An exposed edge of a β-sheet poses a particular chemical problem: its backbone offers hydrogen bonds to any strand that lines up beside it, so a binder must get its specificity from the side chains on either face. On this target, the tRNA threonylcarbamoyladenosine biosynthesis protein TsaE from Kosmotoga, those side chains mix greasy patches with charged ones. All structures here are predicted, and every verdict on binding is computed from them rather than measured.

The target sequence: MERSDKTFYELGGMNEKAVRHLAFEIAKRLEGGEILLLKGDLGTGKTTFVKALAEGLRIDPDDVRSPTFTIVNTYVGRNLTLLHADLYRLSDPSEVLELDLLGLLGPETVLAVEWPELLAGFIGKNALKIELEYEDEKTRRLKLSGSYKWIERMVKDFFKKERQTKEVK

The starting binder, 81 residues long: GYLLIGAEEDENGKNKFTVRYYDPDVENEEELDEDLKELLKKIKKFLEKYPNLKPNSPELRKIFRKITKEIREFLEEKKKQ

A model of the two together, with the target as the first chain:
Amino acid sequence: MERSDKTFYELGGMNEKAVRHLAFEIAKRLEGGEILLLKGDLGTGKTTFVKALAEGLRIDPDDVRSPTFTIVNTYVGRNLTLLHADLYRLSDPSEVLELDLLGLLGPETVLAVEWPELLAGFIGKNALKIELEYEDEKTRRLKLSGSYKWIERMVKDFFKKERQTKEVK
Amino acid sequence: GYLLIGAEEDENGKNKFTVRYYDPDVENEEELDEDLKELLKKIKKFLEKYPNLKPNSPELRKIFRKITKEIREFLEEKKKQ
């Protein structure tokens, strides 16, 4: 049983453009100290999501690489530093604790973690959890949960922006 | 389009539910298919029967999955017409 969060949203039918726009809207709400936990099978788009998030933080998305082998990569944006972790290759909670990811977190940093299962038990309610699932080749289902107060407004803004973006184009 | 279903717990521990659909072929939500709009309203009213389930609980996730399936089936039937 997952621990209860104050919010849960499910977004179905999300194509790549919509997923990128959602990541951009999340980036606009980050204030520092947030933790984003990214769950999903290989190829569902976790790293693509982080690239869009990084772009929203004024980090060149072409600089963002999967940290599967380095475990943690650090990117300095305009106002916030993005810590990008991938725990896929780890198998033991002690390995995660040695990284001290929570100790790297501060008022000017944001932590985004792919394959977060080994870390998630230590965080509890202090994260935005993002689950990506296949629907078909071109669309995903995204599940968002957490307790950050800005989540509801971010989702509302995402829906509004999707309509405005279509009208401009 | 996009289907948004969500629950947010208010200060009294009761859920406020969201059920919305974005159709890229229409200008706004008022222009959605009338049968679809009615279905979404009925679903939101149905969800209000579960004001105390935790938003990310297995129970509410199961309910959301069933609702998502029903809405998707409705949309597919409309395309066949």

The binder's first strand pairs with the target's edge from Lys6 to Gly12. On one face, binder Tyr2, Leu4, Arg20 and Tyr22 meet a target helix carrying Val155, Phe158 and Phe159. On the other, a binder loop and the second helix cover target Phe8.

We begin with arginine in place of Thr68, a residue of that second helix that only grazes target Glu10 and Arg141. With this swap, predicted affinity rises. Arg68 lies against both residues and forms a salt bridge with Glu10, which probably outweighs the repulsion from Arg141. This variant becomes the running best.

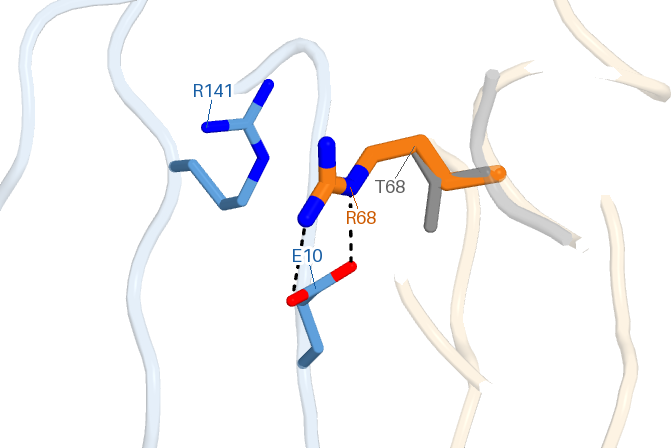
Arginine in place of Thr68 beside target Glu10 and Arg141, with the old side chain gray, the new one orange and target residues blue. Only one of the repeated predictions is pictured each time, with dashes for its possible hydrogen bonds; a bond that most other predictions lack is treated as absent in the text.

Next comes tyrosine in place of Asn56, a loop residue that hydrogen-bonds to target Asp5 and Ser145 and rests on Phe8. This variant is predicted to bind far more loosely than the running best. No reliable complex emerges, perhaps because the ring is too large for the space, and Asn56 stays.

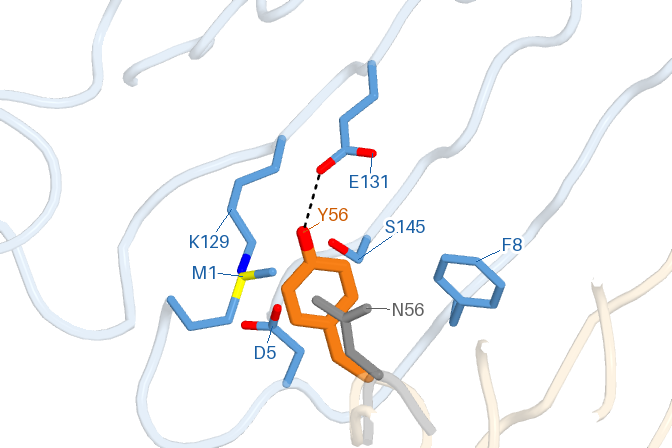
Tyrosine in place of Asn56, with target Asp5, Phe8 and Ser145.

Two swaps arrive together: phenylalanine in place of Leu4, which nestles among target Tyr9, Leu11, Val155 and Phe159, and isoleucine in place of Arg20, which brushes Phe159. Should both be adopted, the target is expected to be held much more weakly. The binder finds no convincing placement. Crowding at position 4 is plausible, but neither swap is tested alone, and both are dropped.

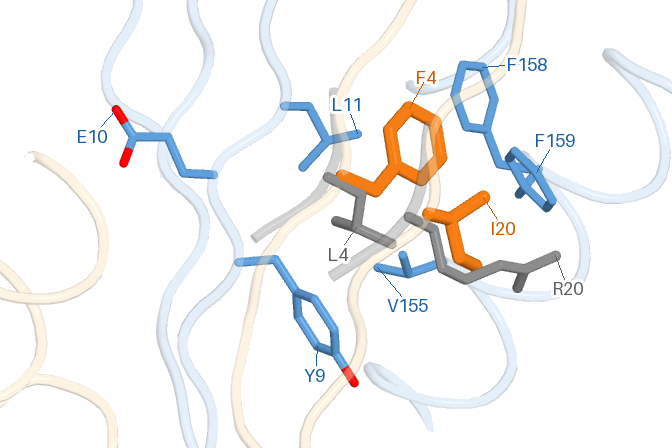
Phenylalanine in place of Leu4 and isoleucine in place of Arg20, with target Tyr9, Leu11, Val155 and Phe159.

Consider serine in place of Pro55, whose ring lies against target Lys6, Thr7 and Phe8. All told, the modelled binding is far weaker, with no dependable docking. Proline both stiffens a loop and supplies a nonpolar surface, and serine may forfeit both benefits. Proline is retained.

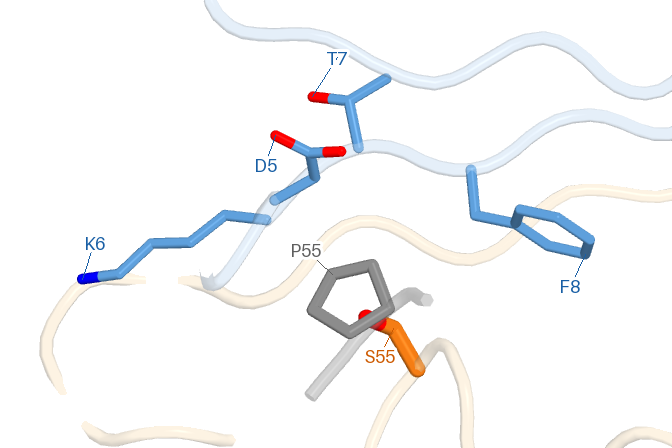
Serine in place of Pro55, with target Lys6, Thr7 and Phe8.

Now take lysine in place of Arg68, the partner of target Glu10 and neighbour of Arg141. Predicted recognition of the target deteriorates sharply, and the complex becomes uncertain. Charge alone seems insufficient; arginine's longer reach and flat guanidinium group may matter. That does not explain why the original threonine is better tolerated than lysine. Arg68 stays.

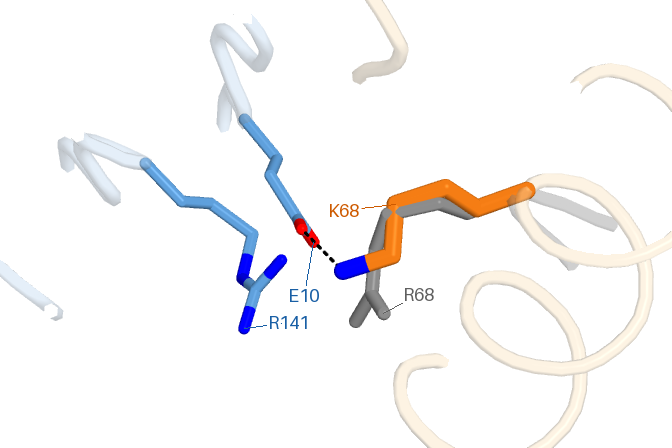
Lysine in place of Arg68, with target Glu10 and Arg141.

Another variant pairs phenylalanine in place of Ile5, whose backbone bonds to target Glu10, with aspartate in place of Glu29, which hardly reaches target Arg163. Computed affinity falls. Phe5 keeps the backbone bond and leans on Glu10, and Asp29 forms a salt bridge with Arg163, but binder Arg68 stops packing against Glu10 and Pro55 slips off target Phe8. New contacts evidently need not add up to a gain. The blame cannot be divided, and neither swap is kept.

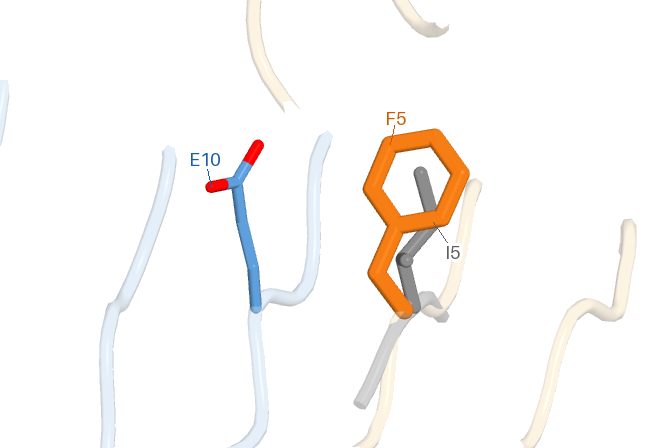
Phenylalanine in place of Ile5, with target Glu10.

Methionine in place of Asp25, a loop residue skimming target Lys166, is tried alongside methionine in place of Phe64, which sits on target Phe8. The pair is predicted to bind much more loosely, leaving no trustworthy complex. Losing ring-to-ring packing is a reasonable suspect, though the loop swap could contribute. Both are discarded.

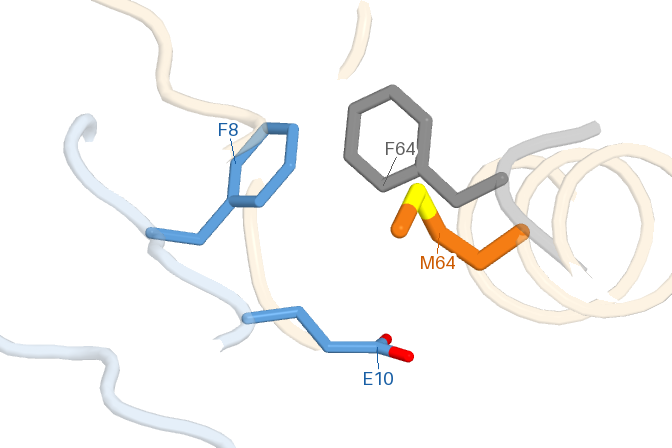
Methionine in place of Phe64, with target Phe8 and Glu10.

We return to the loop with threonine in place of Asn56, the hydrogen-bond partner of target Asp5 and Ser145. The target is expected to be held more weakly. Thr56 touches Asp5 and Phe8 but makes neither hydrogen bond, and binder Pro55 loses its contact with Phe8. A side chain branched close to the backbone may sit awkwardly here, and asparagine remains.

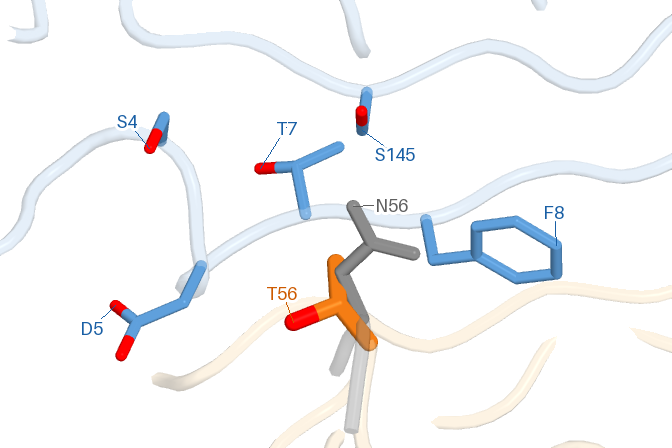
Threonine in place of Asn56, with target Asp5, Phe8 and Ser145.

On the first strand we try serine in place of Ala7, which pairs with target Phe8 through its backbone. This variant binds more weakly in the prediction. The backbone bond survives, but binder Pro55 no longer packs on Phe8, nor Arg68 on Glu10. A hydroxyl may disturb this largely nonpolar neighbourhood, so alanine stays.

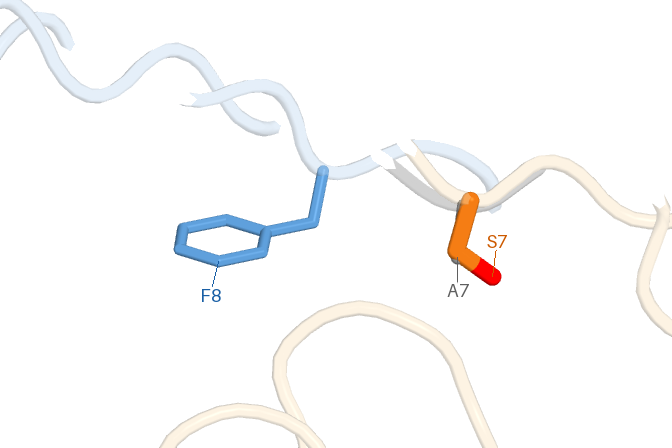
Serine in place of Ala7, with target Phe8.

Next, phenylalanine in place of Leu3, whose backbone bonds to target Gly12, accompanies valine in place of Glu29, at the fringe of target Arg163. Should these be made, recognition is predicted to deteriorate greatly. No credible complex forms, and the contacts do not reveal which swap is responsible. Neither is carried forward.

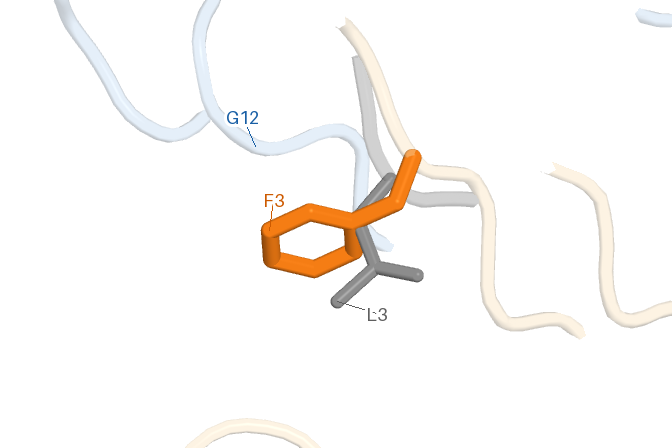
Phenylalanine in place of Leu3, with target Gly12.

Now comes glycine in place of Asn56, removing the side chain that meets target Asp5, Phe8 and Ser145. Predicted affinity stays about where it was. Gly56 scarcely touches Phe8, so asparagine's hydrogen bonds appear dispensable. Tyrosine and threonine therefore probably suffer from their bulk or shape more than from lost bonds. The running best keeps asparagine.

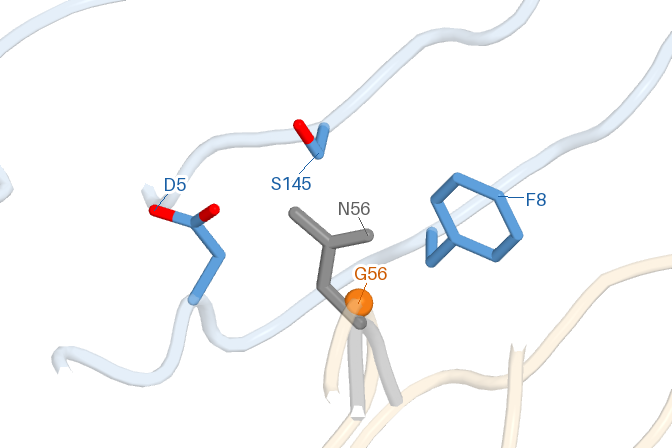
Glycine in place of Asn56, with target Asp5, Phe8 and Ser145.

Phenylalanine in place of Tyr2, which contacts target Gly13, Met14, Ala18 and Glu162, is combined with leucine in place of Ile5, the backbone partner of target Glu10. This variant is predicted to bind more tightly. Phe2 settles against Met14 and Phe159, and Leu5 keeps the backbone bond. Elsewhere, binder Glu8 gains contact with target Tyr9 and binder Lys16 forms a salt bridge with target Glu152, while Arg68 loses its packing on Glu10. Shedding the hydroxyl may let the ring sit in greasier surroundings, but credit belongs to the pair. Both enter the running best.

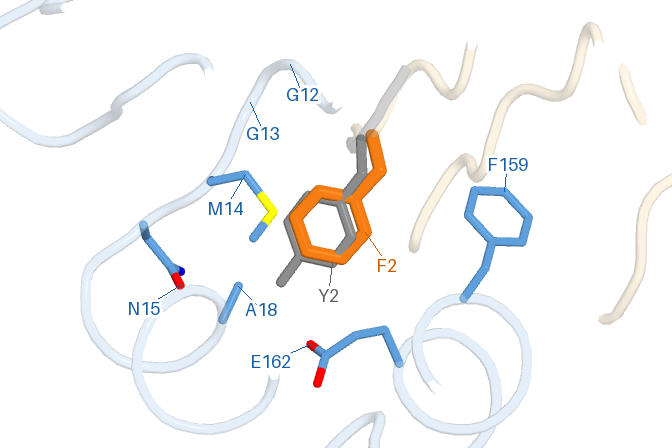
Phenylalanine in place of Tyr2, with target Gly13, Met14, Phe159 and Glu162.

Then we try valine in place of Glu8, which lies against target Thr7, Tyr9 and Glu152 and hydrogen-bonds to Tyr9. The target is expected to be held more tightly. Val8 touches the same three residues without that bond, and binder Pro24 loses a backbone bond to target Lys166. The likely gain is relief from two neighbouring negative charges, helped by valine's preference for strands. Val8 joins the running best.

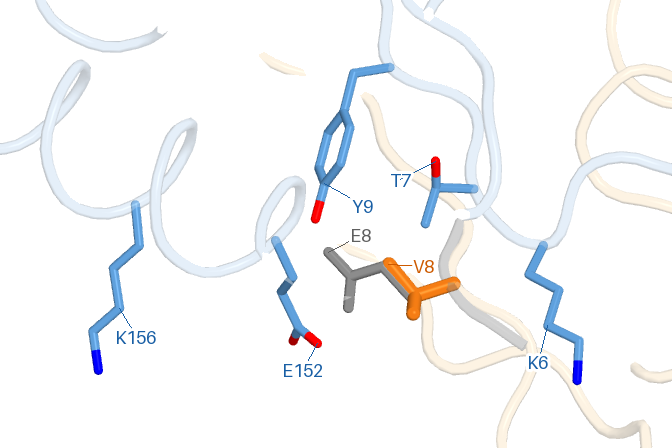
Valine in place of Glu8, with target Thr7, Tyr9 and Glu152.

Arginine in place of Lys66 alters a second-helix position with no lasting target contact. All told, modelled binding is essentially no different. Arginine does not engage the target either, which presumably explains the indifference, and lysine stays.

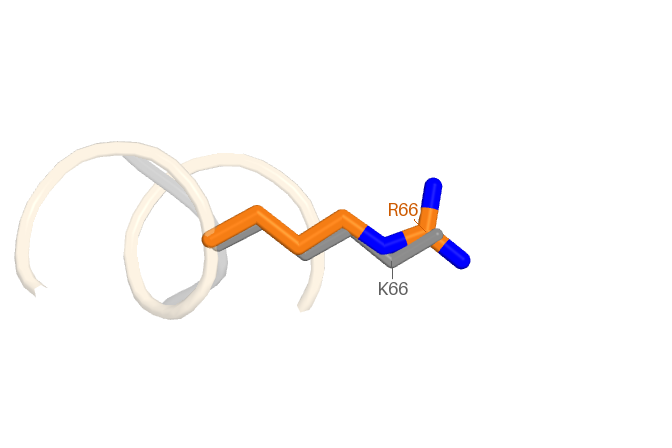
Arginine in place of Lys66, with no target residue near enough to draw.

Alanine in place of Val26 changes a loop residue that also lacks a steady partner on the target. Predicted recognition continues much as before. Ala26 just brushes target Lys166, while binder Phe2 loses contact with target Leu11 and Gly12, apparently at little cost. The swap is not kept.

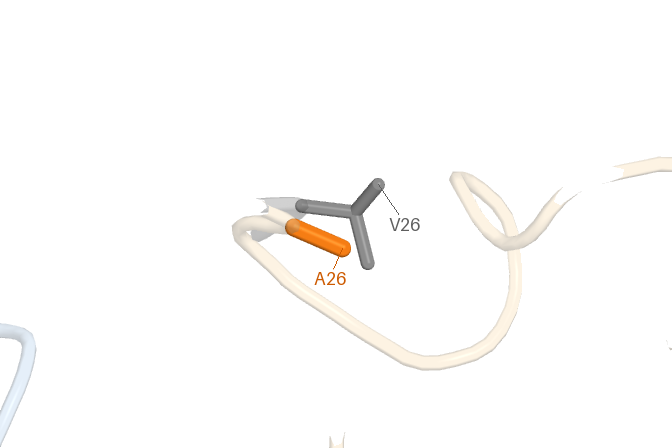
Alanine in place of Val26, with no target residue near enough to draw.

Serine in place of Asn28 comes with phenylalanine in place of Arg72; neither old residue consistently touches the target in the running best. Computed affinity holds roughly level. Ser28 stays clear, Phe72 only grazes target Gly12 and Glu135, and binder Phe2 loses contact with Gly12. Both positions seem peripheral, and the running best is unchanged.

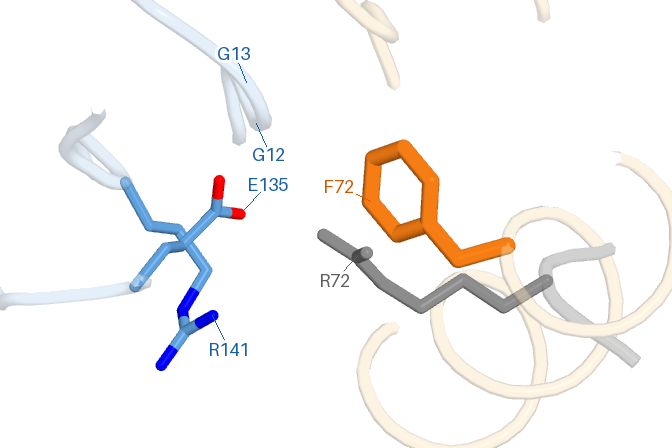
Phenylalanine in place of Arg72, with target Gly12 and Glu135.

The best design overall thus carries Phe2, Leu5, Val8 and Arg68. Its modelled interface is confident, and it is predicted to bind far better than the start.

Its sequence: GFLLLGAVEDENGKNKFTVRYYDPDVENEEELDEDLKELLKKIKKFLEKYPNLKPNSPELRKIFRKIRKEIREFLEEKKKQ

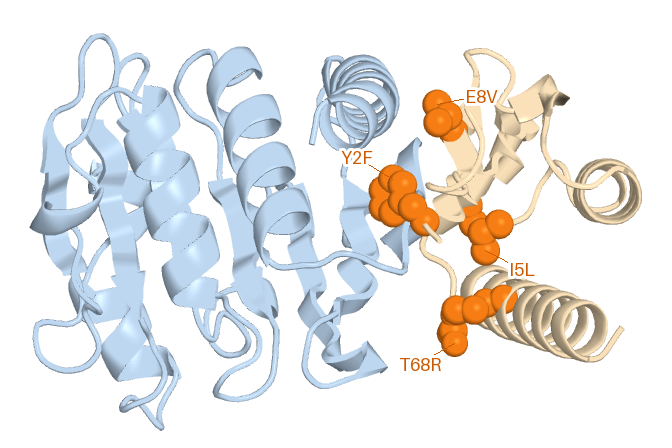
The whole final complex, with the target pale blue, the binder pale orange and side chains that differ from the start as orange spheres.

What the predictions favor is a strand paired with the target's edge through binder positions 3, 5, 7 and 9, with well-fitted side chains on both faces. Toward the target's helix, the best design uses Phe2, Leu4 and Tyr22 around target Phe159, and a nonpolar valine at position 8 beside target Glu152. On the other face, the predictions favor a small alanine at 7, proline at 55, and asparagine or glycine at 56, near target Phe8, with arginine at 68 for target Glu10. Phe64 also covers Phe8 and is worth keeping, though it is never changed alone.

They disfavor an acid at position 8, serine at 7 or 55, tyrosine or threonine at 56, and lysine at 68. Phenylalanine at 3, 4 or 5 appears only in pairs predicted to bind more weakly, so it calls for caution. The swaps tried at peripheral positions 26, 28, 66 and 72 make little predicted difference.